# Minibinder design against an Ophiocordyceps Rieske domain-containing protein

A loop phenylalanine, set among aliphatic strand residues and charged side chains, is the landmark of this site on a Rieske domain-containing protein from Ophiocordyceps. The binder is a helical minibinder of 85 residues. All structures and changes in binding described here come from computation, not experiment.

Target sequence, possibly one domain of the protein: MNSTNNYIEPTQQMTSRTDWFCVGKASTFENLASSNRSGTETTLAGQCKAFLIPQEGQEATECTGGSVHNQVIVFAYKGRIHAMDHSCPHSSYPLSRGTVFDIEDFGVVLSAGLTCAKHGWSFDLFSGRGDRGNYRLGLWDVDLRGDEGADKEVWVKRRKAP

Starting binder: DEDDANRTILQLLDRLERRAREADQQYAENIVNVLEELREAIRAGELTAEVLEEIRVIIAHLGSRYGIDVRRPLRDFLDAVARKQ

Structure prediction before any mutation:
């Protein structure tokens, strides 16, 4: 028996949300990322925010607990704001406990990855492709909105699977 | 035949570069520099096994990243190189 039969169907509410919603200001995420990191890795703990995915017409609510399956995490890494499913596609473990790192080819940094803390599986932050199995990170699109020179709003939208 | 395969792969590199400049501003300069190194190797014909592996890896990665089907141009290029040797 599928355990979802014992719940209100949250996936119906989630799958109906296809528009953009705001999760805060760019400076908030940039400040959390801290400029004091050195090296090519950073732990996301305390450096990202998680949001309950709102129903249409509602504002996003930041959260610190609950089921990660209905949450998006947002963080800054090296000048770019990223958004993705909070749940690891392999193990459902919170990706906010993971580590972000540079990916290089020919000794040149071309991309970035996220390693899930549970089993050490890694995913590319731009394509979502994993290094093991056929699992793909659930990426969200990010749009920075606002006037030139202003502290921009961060808007996110669920990305269609490739 | 080899000239056609080289022209096609070079056109693919131009397409990948354009997408990198549009989508990945923070990595665009690095990507452009790597792609120029690959163009130089292709034009010079200096295509050792190591260079061919580098071409394969970079083109596959960027193709996957930008949703561009690179399989046929890459296969045709690698086949053309193999026939020359």
């Amino acid at each position: 028996m599928n355990s979802t039969n014992n719940y209100i169907e949250p996936t119906q509410q989630m799958t109906s949300r296809t528009d953009w919603f705001c999760v805060g200001k760019a400076s908030t995420f940039e400040n959390l990322a801290s400029s004091n990191r050195s090296g090519t890795e950073t732990t996301l703990a305390g450096q990202c925010k998680a949001f309950l995915i709102p129903q249409e017409g509602q504002e996003a609510t930041e959260c610190t607990g609950g089921s990660v399956h209905n949450q998006v995490i947002v963080f800054a890494y090296k000048g770019r704001i990223h958004a993705m499913d909070h749940s690891c596609p392999h193990s459902s473990y919170p990706l906010s406990r993971g580590t972000v790192f540079d990916i290089e080819d020919f000794g040149v940094v071309l991309s970035a990855g996220l390693t899930c803390a549970k089993h050490g599986w890694s995913f590319d932050l731009f394509s979502g492709r994993g290094d093991r199995g056929n699992y793909r990170l659930g990426l969200w699109d990010v749009d920075l909105r606002g006037d030139e020179g202003a502290d921009k709003e961060v808007w996110v939208k669920r990305r269609k699977a490739p | 035949d080899e000239d056609d395969a080289n022209r096609t792969i070079l056109q693919l590199l131009d397409r990948l570069e354009r997408r990198a400049r549009e989508a990945d501003q923070q990595y665009a300069e690095n990507i452009v520099n790597v792609l120029e190194e690959l163009r130089e190797a292709i034009r010079a014909g200096e295509l050792t096994a190591e260079v061919l592996e580098e071409i394969r890896v970079i083109i596959a990665h960027l193709g996957s990243r930008y949703g561009i089907d690179v399989r046929r141009p890459l296969r045709d290029f690698l086949d053309a190189v193999a026939r020359k040797q």

Each candidate carries one binder mutation and is compared with the template, meaning the best design so far.

## 1. Gln25 to Ser

Gln25 to Ser, in a binder loop, is expected to enhance affinity. The starting design cannot be placed reliably on the target, whereas this candidate docks with Ser25 against target Phe126. The shorter side chain may let the loop settle beside the ring. This candidate becomes the template.

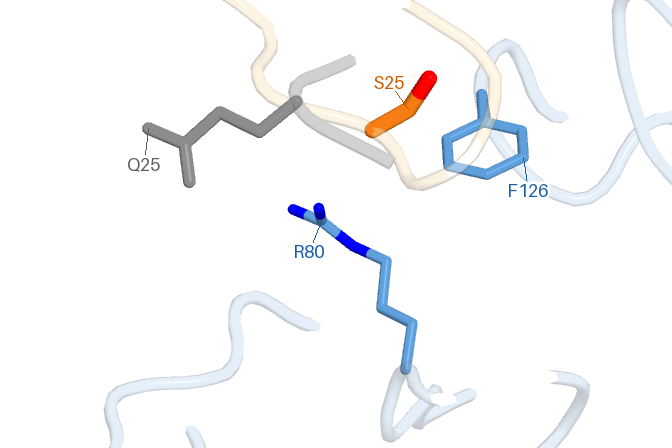
Gln25 to Ser near target Arg80 and Phe126, with the old binder overlaid on the new pose, the old side chain gray, the new one orange and target residues blue. These views use one predicted model apiece and draw its polar contacts as dashes; the discussion ignores those that don't recur across predictions.

## 2. Gln26 to Asp

Gln26 to Asp, next along the loop, ranks worse. Gln26 hydrogen-bonds to the backbone of target Tyr77 and lies against target Arg80. Aspartate forms a salt bridge with Arg80 but gives up the Tyr77 bond. Binder Asp24 also loses its backbone hydrogen bond to Arg80, and binder Tyr27 loses contact with target Asp102 and Ala112. The new charge pair apparently cannot repay these losses.

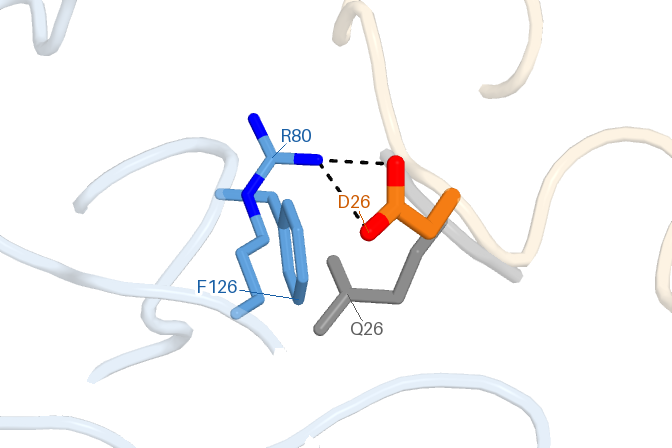
Gln26 to Asp, overlaid near target Arg80 and Phe126.

## 3. Arg65 to Ser

With Arg65 to Ser in helix 3, computed binding goes down. Arginine rests against target Phe126 and hydrogen-bonds to the backbone of target Leu110, while serine makes only a backbone hydrogen bond to target Ser127. Binder Gln26, Tyr27 and Glu53 also lose contacts with target Tyr77, Ala112 and Phe106, respectively. Serine is probably too small and polar to cover Phe126 from this position.

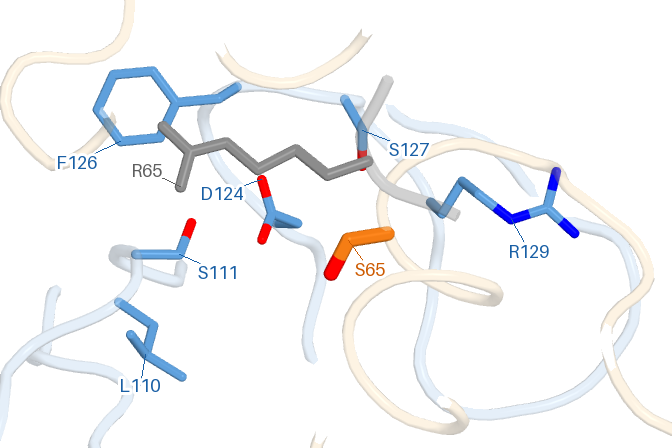
Arg65 to Ser, with target Leu110, Phe126, Ser127 and nearby residues.

## 4. Tyr27 to Asp

Tyr27 to Asp, in the binder loop, is predicted to weaken binding. Tyrosine nestles against target Val109, Leu110, Ser111, Ala112 and Phe126 and hydrogen-bonds to target Asp102. With aspartate, no reliable complex emerges. A short carboxylate likely suits neither this largely nonpolar patch nor the acidic residue beside it.

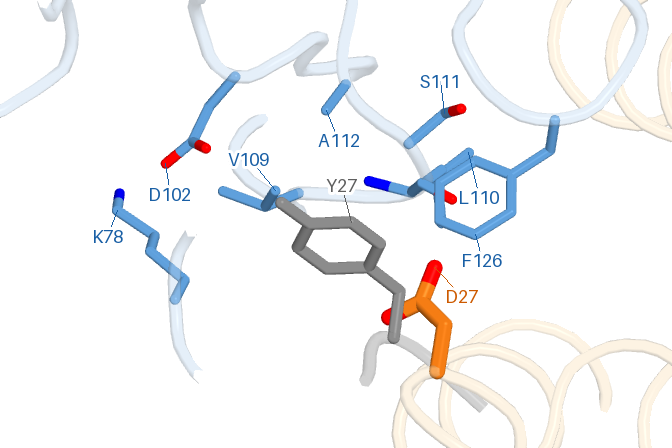
Tyr27 to Asp, overlaid near target Asp102, Val109 through Ala112, and Phe126.

## 5. Tyr27 to Arg

Tyr27 to Arg ranks far worse. Arginine could in principle pair with target Asp102, but the binder's placement becomes uncertain. That both charges fare poorly suggests this position depends on the ring's fit against the target strand and Phe126.

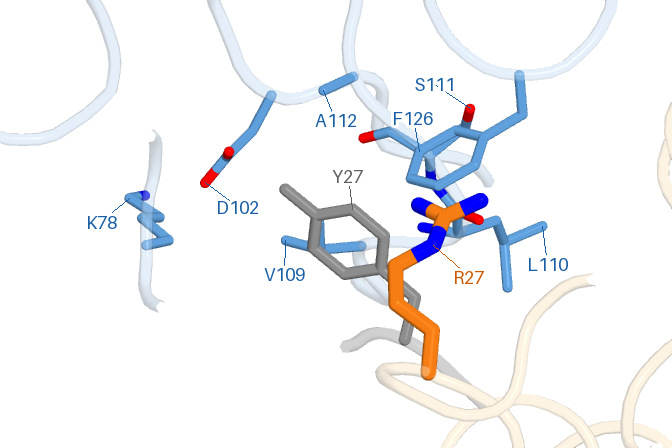
Tyr27 to Arg, overlaid near target Asp102, Val109 through Ala112, and Phe126.

## 6. Tyr27 to Phe

Tyr27 to Phe is predicted to strengthen binding. Removing the hydroxyl costs the hydrogen bond to target Asp102, but the ring keeps all its packing partners, and binder Gln26 gains a hydrogen bond to target His82. The hydroxyl thus seems dispensable, perhaps because its bond does not repay the cost of shedding water. Phe27 joins Ser25 in the template.

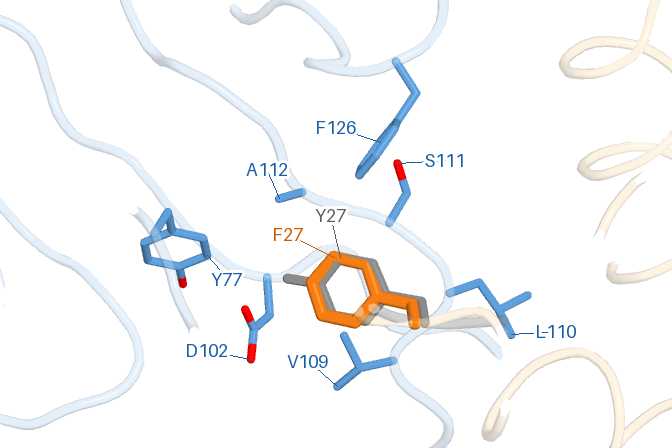
Tyr27 to Phe, with target Tyr77, Asp102, Val109 through Ala112, and Phe126.

## 7. Ala23 to Asn

Ala23 to Asn, in helix 1, is expected to reduce affinity sharply. Alanine only grazes target Arg80, and the candidate has no dependable docked structure. So slight a contact does not explain the result. Asparagine, which is larger and less suited to helices, may disturb the approach to the binding loop.

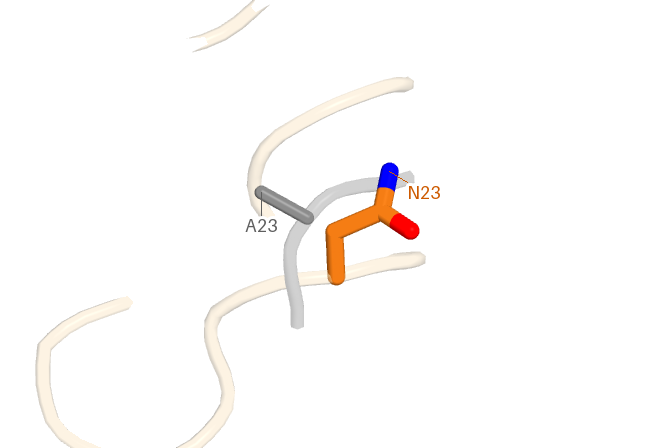
Ala23 to Asn, with no target residue near enough to be drawn.

## 8. Val34 to Ile

Val34 to Ile, in helix 2, is predicted to be harmful. Valine sits against target Val108, whereas isoleucine makes only glancing contact with target Val108 and Leu110. Both side chains are nonpolar and branched, so the likely problem is fit: the extra carbon may prevent close seating.

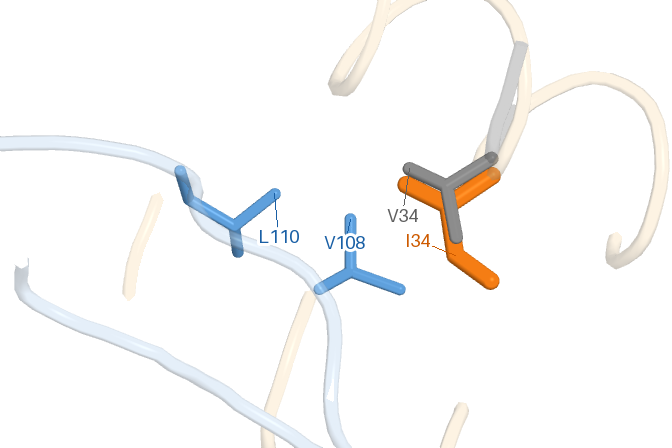
Val34 to Ile, with target Val108 and Leu110.

## 9. Glu53 to Tyr

Computed binding goes down steeply with Glu53 to Tyr in helix 3. Glutamate leans on target Phe106. A tyrosine might stack on that ring, yet the candidate cannot be positioned with confidence. The bulky side chain may not fit, though the contacts leave the cause open.

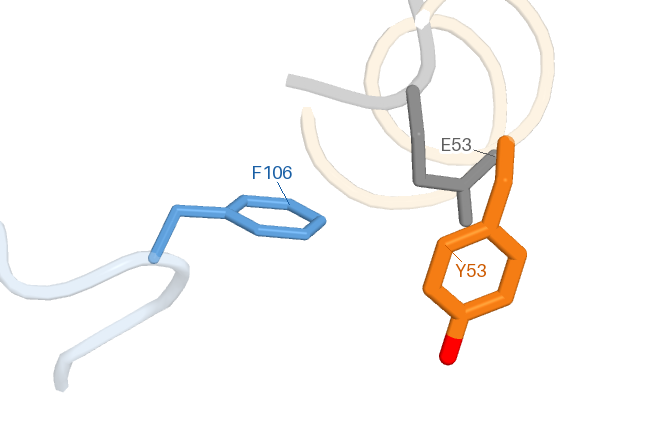
Glu53 to Tyr, with target Phe106.

## 10. Glu50 to Met

Glu50 to Met, earlier in helix 3, ranks far worse. Both side chains merely brush target Phe106, so methionine adds no real nonpolar contact. Farther along the helix, binder Ser64 loses a hydrogen bond to target Arg129. These changes do not readily explain so large a drop.

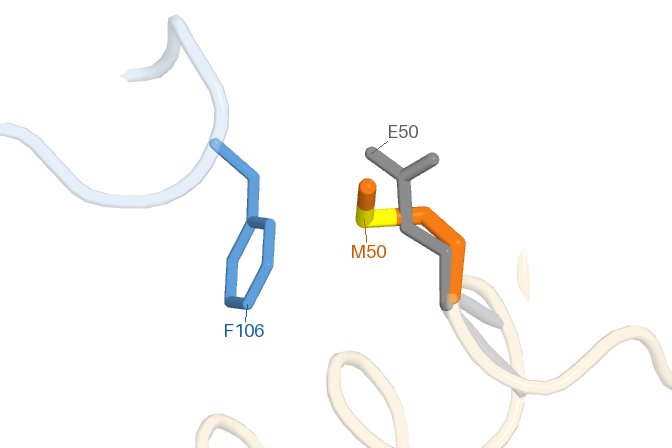
Glu50 to Met, overlaid near target Phe106.

## 11. Val34 to Gly

Val34 to Gly is predicted to weaken binding greatly. The side chain that meets target Val108 is gone, and no trustworthy binding mode remains. Glycine may also loosen helix 2. Together with the isoleucine result, this suggests that valine is about the size this spot accepts.

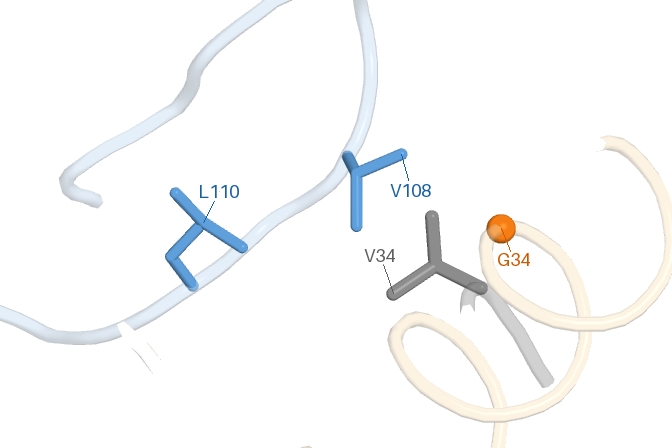
Val34 to Gly, with target Val108 and Leu110.

## 12. Arg65 to Val

Arg65 to Val is expected to enhance affinity greatly. Valine gives up the hydrogen bond to the target Leu110 backbone but, unlike serine, stays against target Phe126. Along helix 3, binder Ile58 gains contact with target Phe106, and binder His61 with target Ile103 and Asp105. Meanwhile binder Glu53 leaves Phe106, and binder Ser64 loses a hydrogen bond to target Arg129, although its backbone bonds to that residue in the new complex.

A compact nonpolar side chain plausibly covers Phe126 while letting the helix seat more closely. Val65 is carried forward in the template.

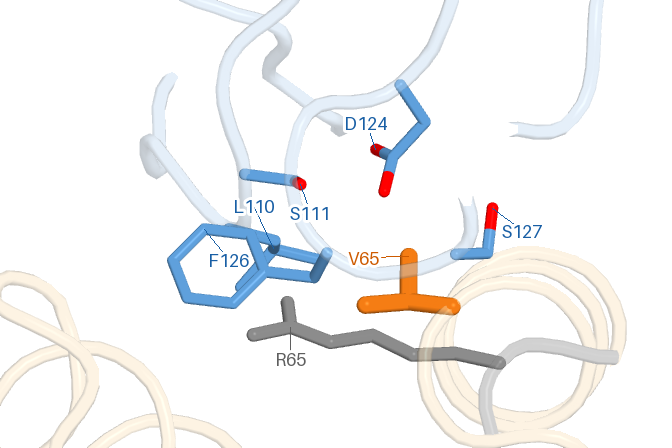
Arg65 to Val, with target Leu110, Ser111, Asp124, Phe126 and Ser127.

## 13. Ser64 to Asp

Ser64 to Asp, in helix 3, is predicted to be harmless, ranking about the same. The backbone hydrogen bond to target Arg129 gives way to faint contacts with target Ser127 and Arg129, and no salt bridge forms. Loose charge attraction may offset the lost bond. The template keeps serine.

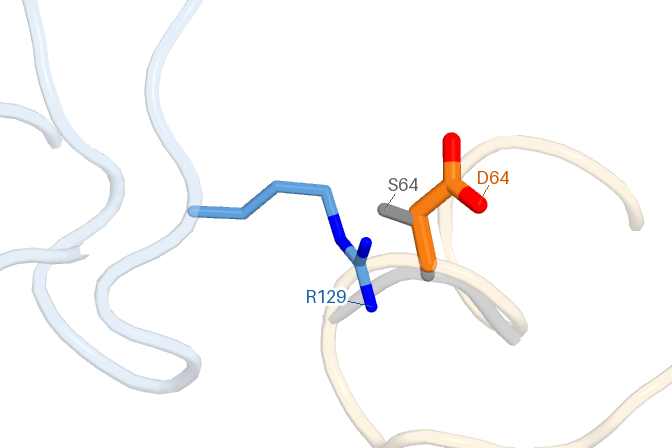
Ser64 to Asp, with target Arg129.

## 14. Gln26 to Phe

Gln26 to Phe is predicted to be very harmful. In this template, glutamine hydrogen-bonds to target His82 and the Tyr77 backbone while lying along target Lys78 and Arg80. Phenylalanine retains only the Lys78 contact, and binder Ser64 loses its backbone bond to target Arg129. Like aspartate, the ring cannot donate a hydrogen bond, which may explain why both fall short.

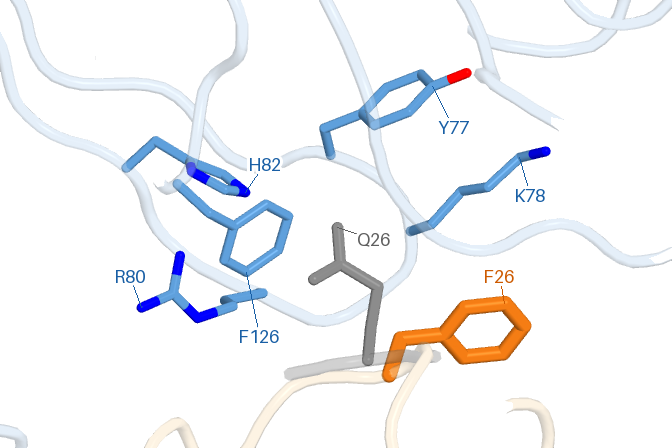
Gln26 to Phe, with target Tyr77, Lys78, Arg80, His82 and Phe126.

## 15. Ile58 to Leu

Ile58 to Leu, in helix 3, leaves computed binding about level. Isoleucine contacts target Phe106 and Leu110. Leucine keeps only Phe106, while binder Val65 gains contact with target Ser111. The loss and gain appear to cancel, and the template keeps isoleucine.

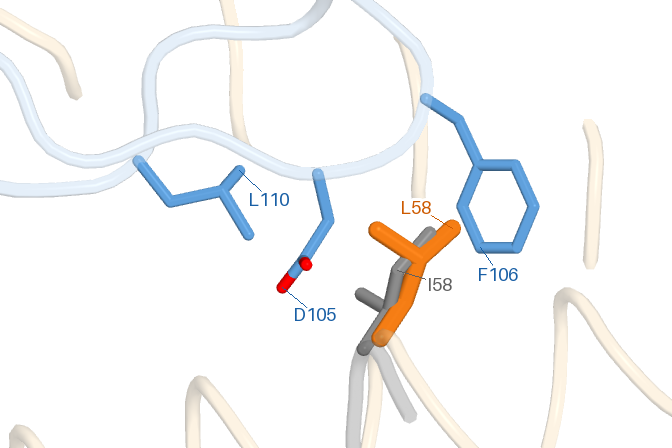
Ile58 to Leu, with target Asp105, Phe106 and Leu110.

## The final design and what the target favors

The best design is candidate 12, which combines Gln25 to Ser, Tyr27 to Phe and Arg65 to Val. It ranks far better than the start, and its interface is predicted with confidence.

Final binder: DEDDANRTILQLLDRLERRAREADSQFAENIVNVLEELREAIRAGELTAEVLEEIRVIIAHLGSVYGIDVRRPLRDFLDAVARKQ

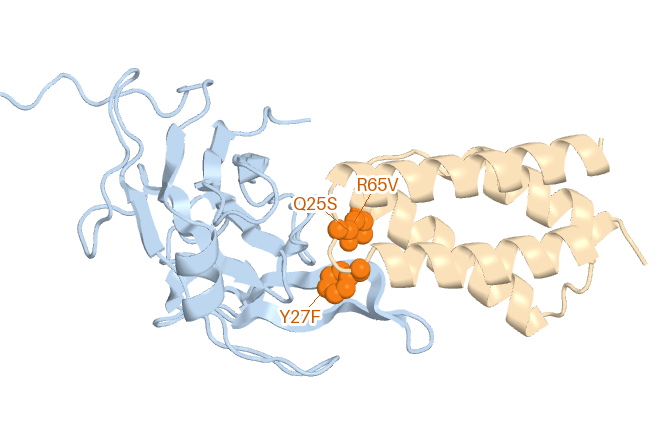
The final complex, with the target pale blue, the binder pale orange and side chains that differ from the start as orange spheres.

The predictions favor surrounding target Phe126 with a small residue at binder position 25, a nonpolar aromatic ring at 27 and a compact hydrophobic side chain at 65. The ring also covers the target strand from Val109 to Ala112. Beside it the preference turns polar: binder Gln26 bonds to target Tyr77 and His82, and the backbones of binder Ala23 and Asp24 bond to target Arg80.

On helix 2, binder Asn30 and Val34 cover target Val108, with valine favored over both its larger and smaller replacements. On helix 3, binder Glu54, Val57 and Ile58 meet target Phe106, and binder Ile58, His61 and Leu62 meet target Leu110. His61 also hydrogen-bonds to target Asp105.

In the binder, the predictions tolerate leucine at 58 and aspartate at 64. They disfavor charge at 27, aspartate or phenylalanine at 26, serine at 65, asparagine at 23, and methionine or tyrosine in place of Glu50 or Glu53, respectively.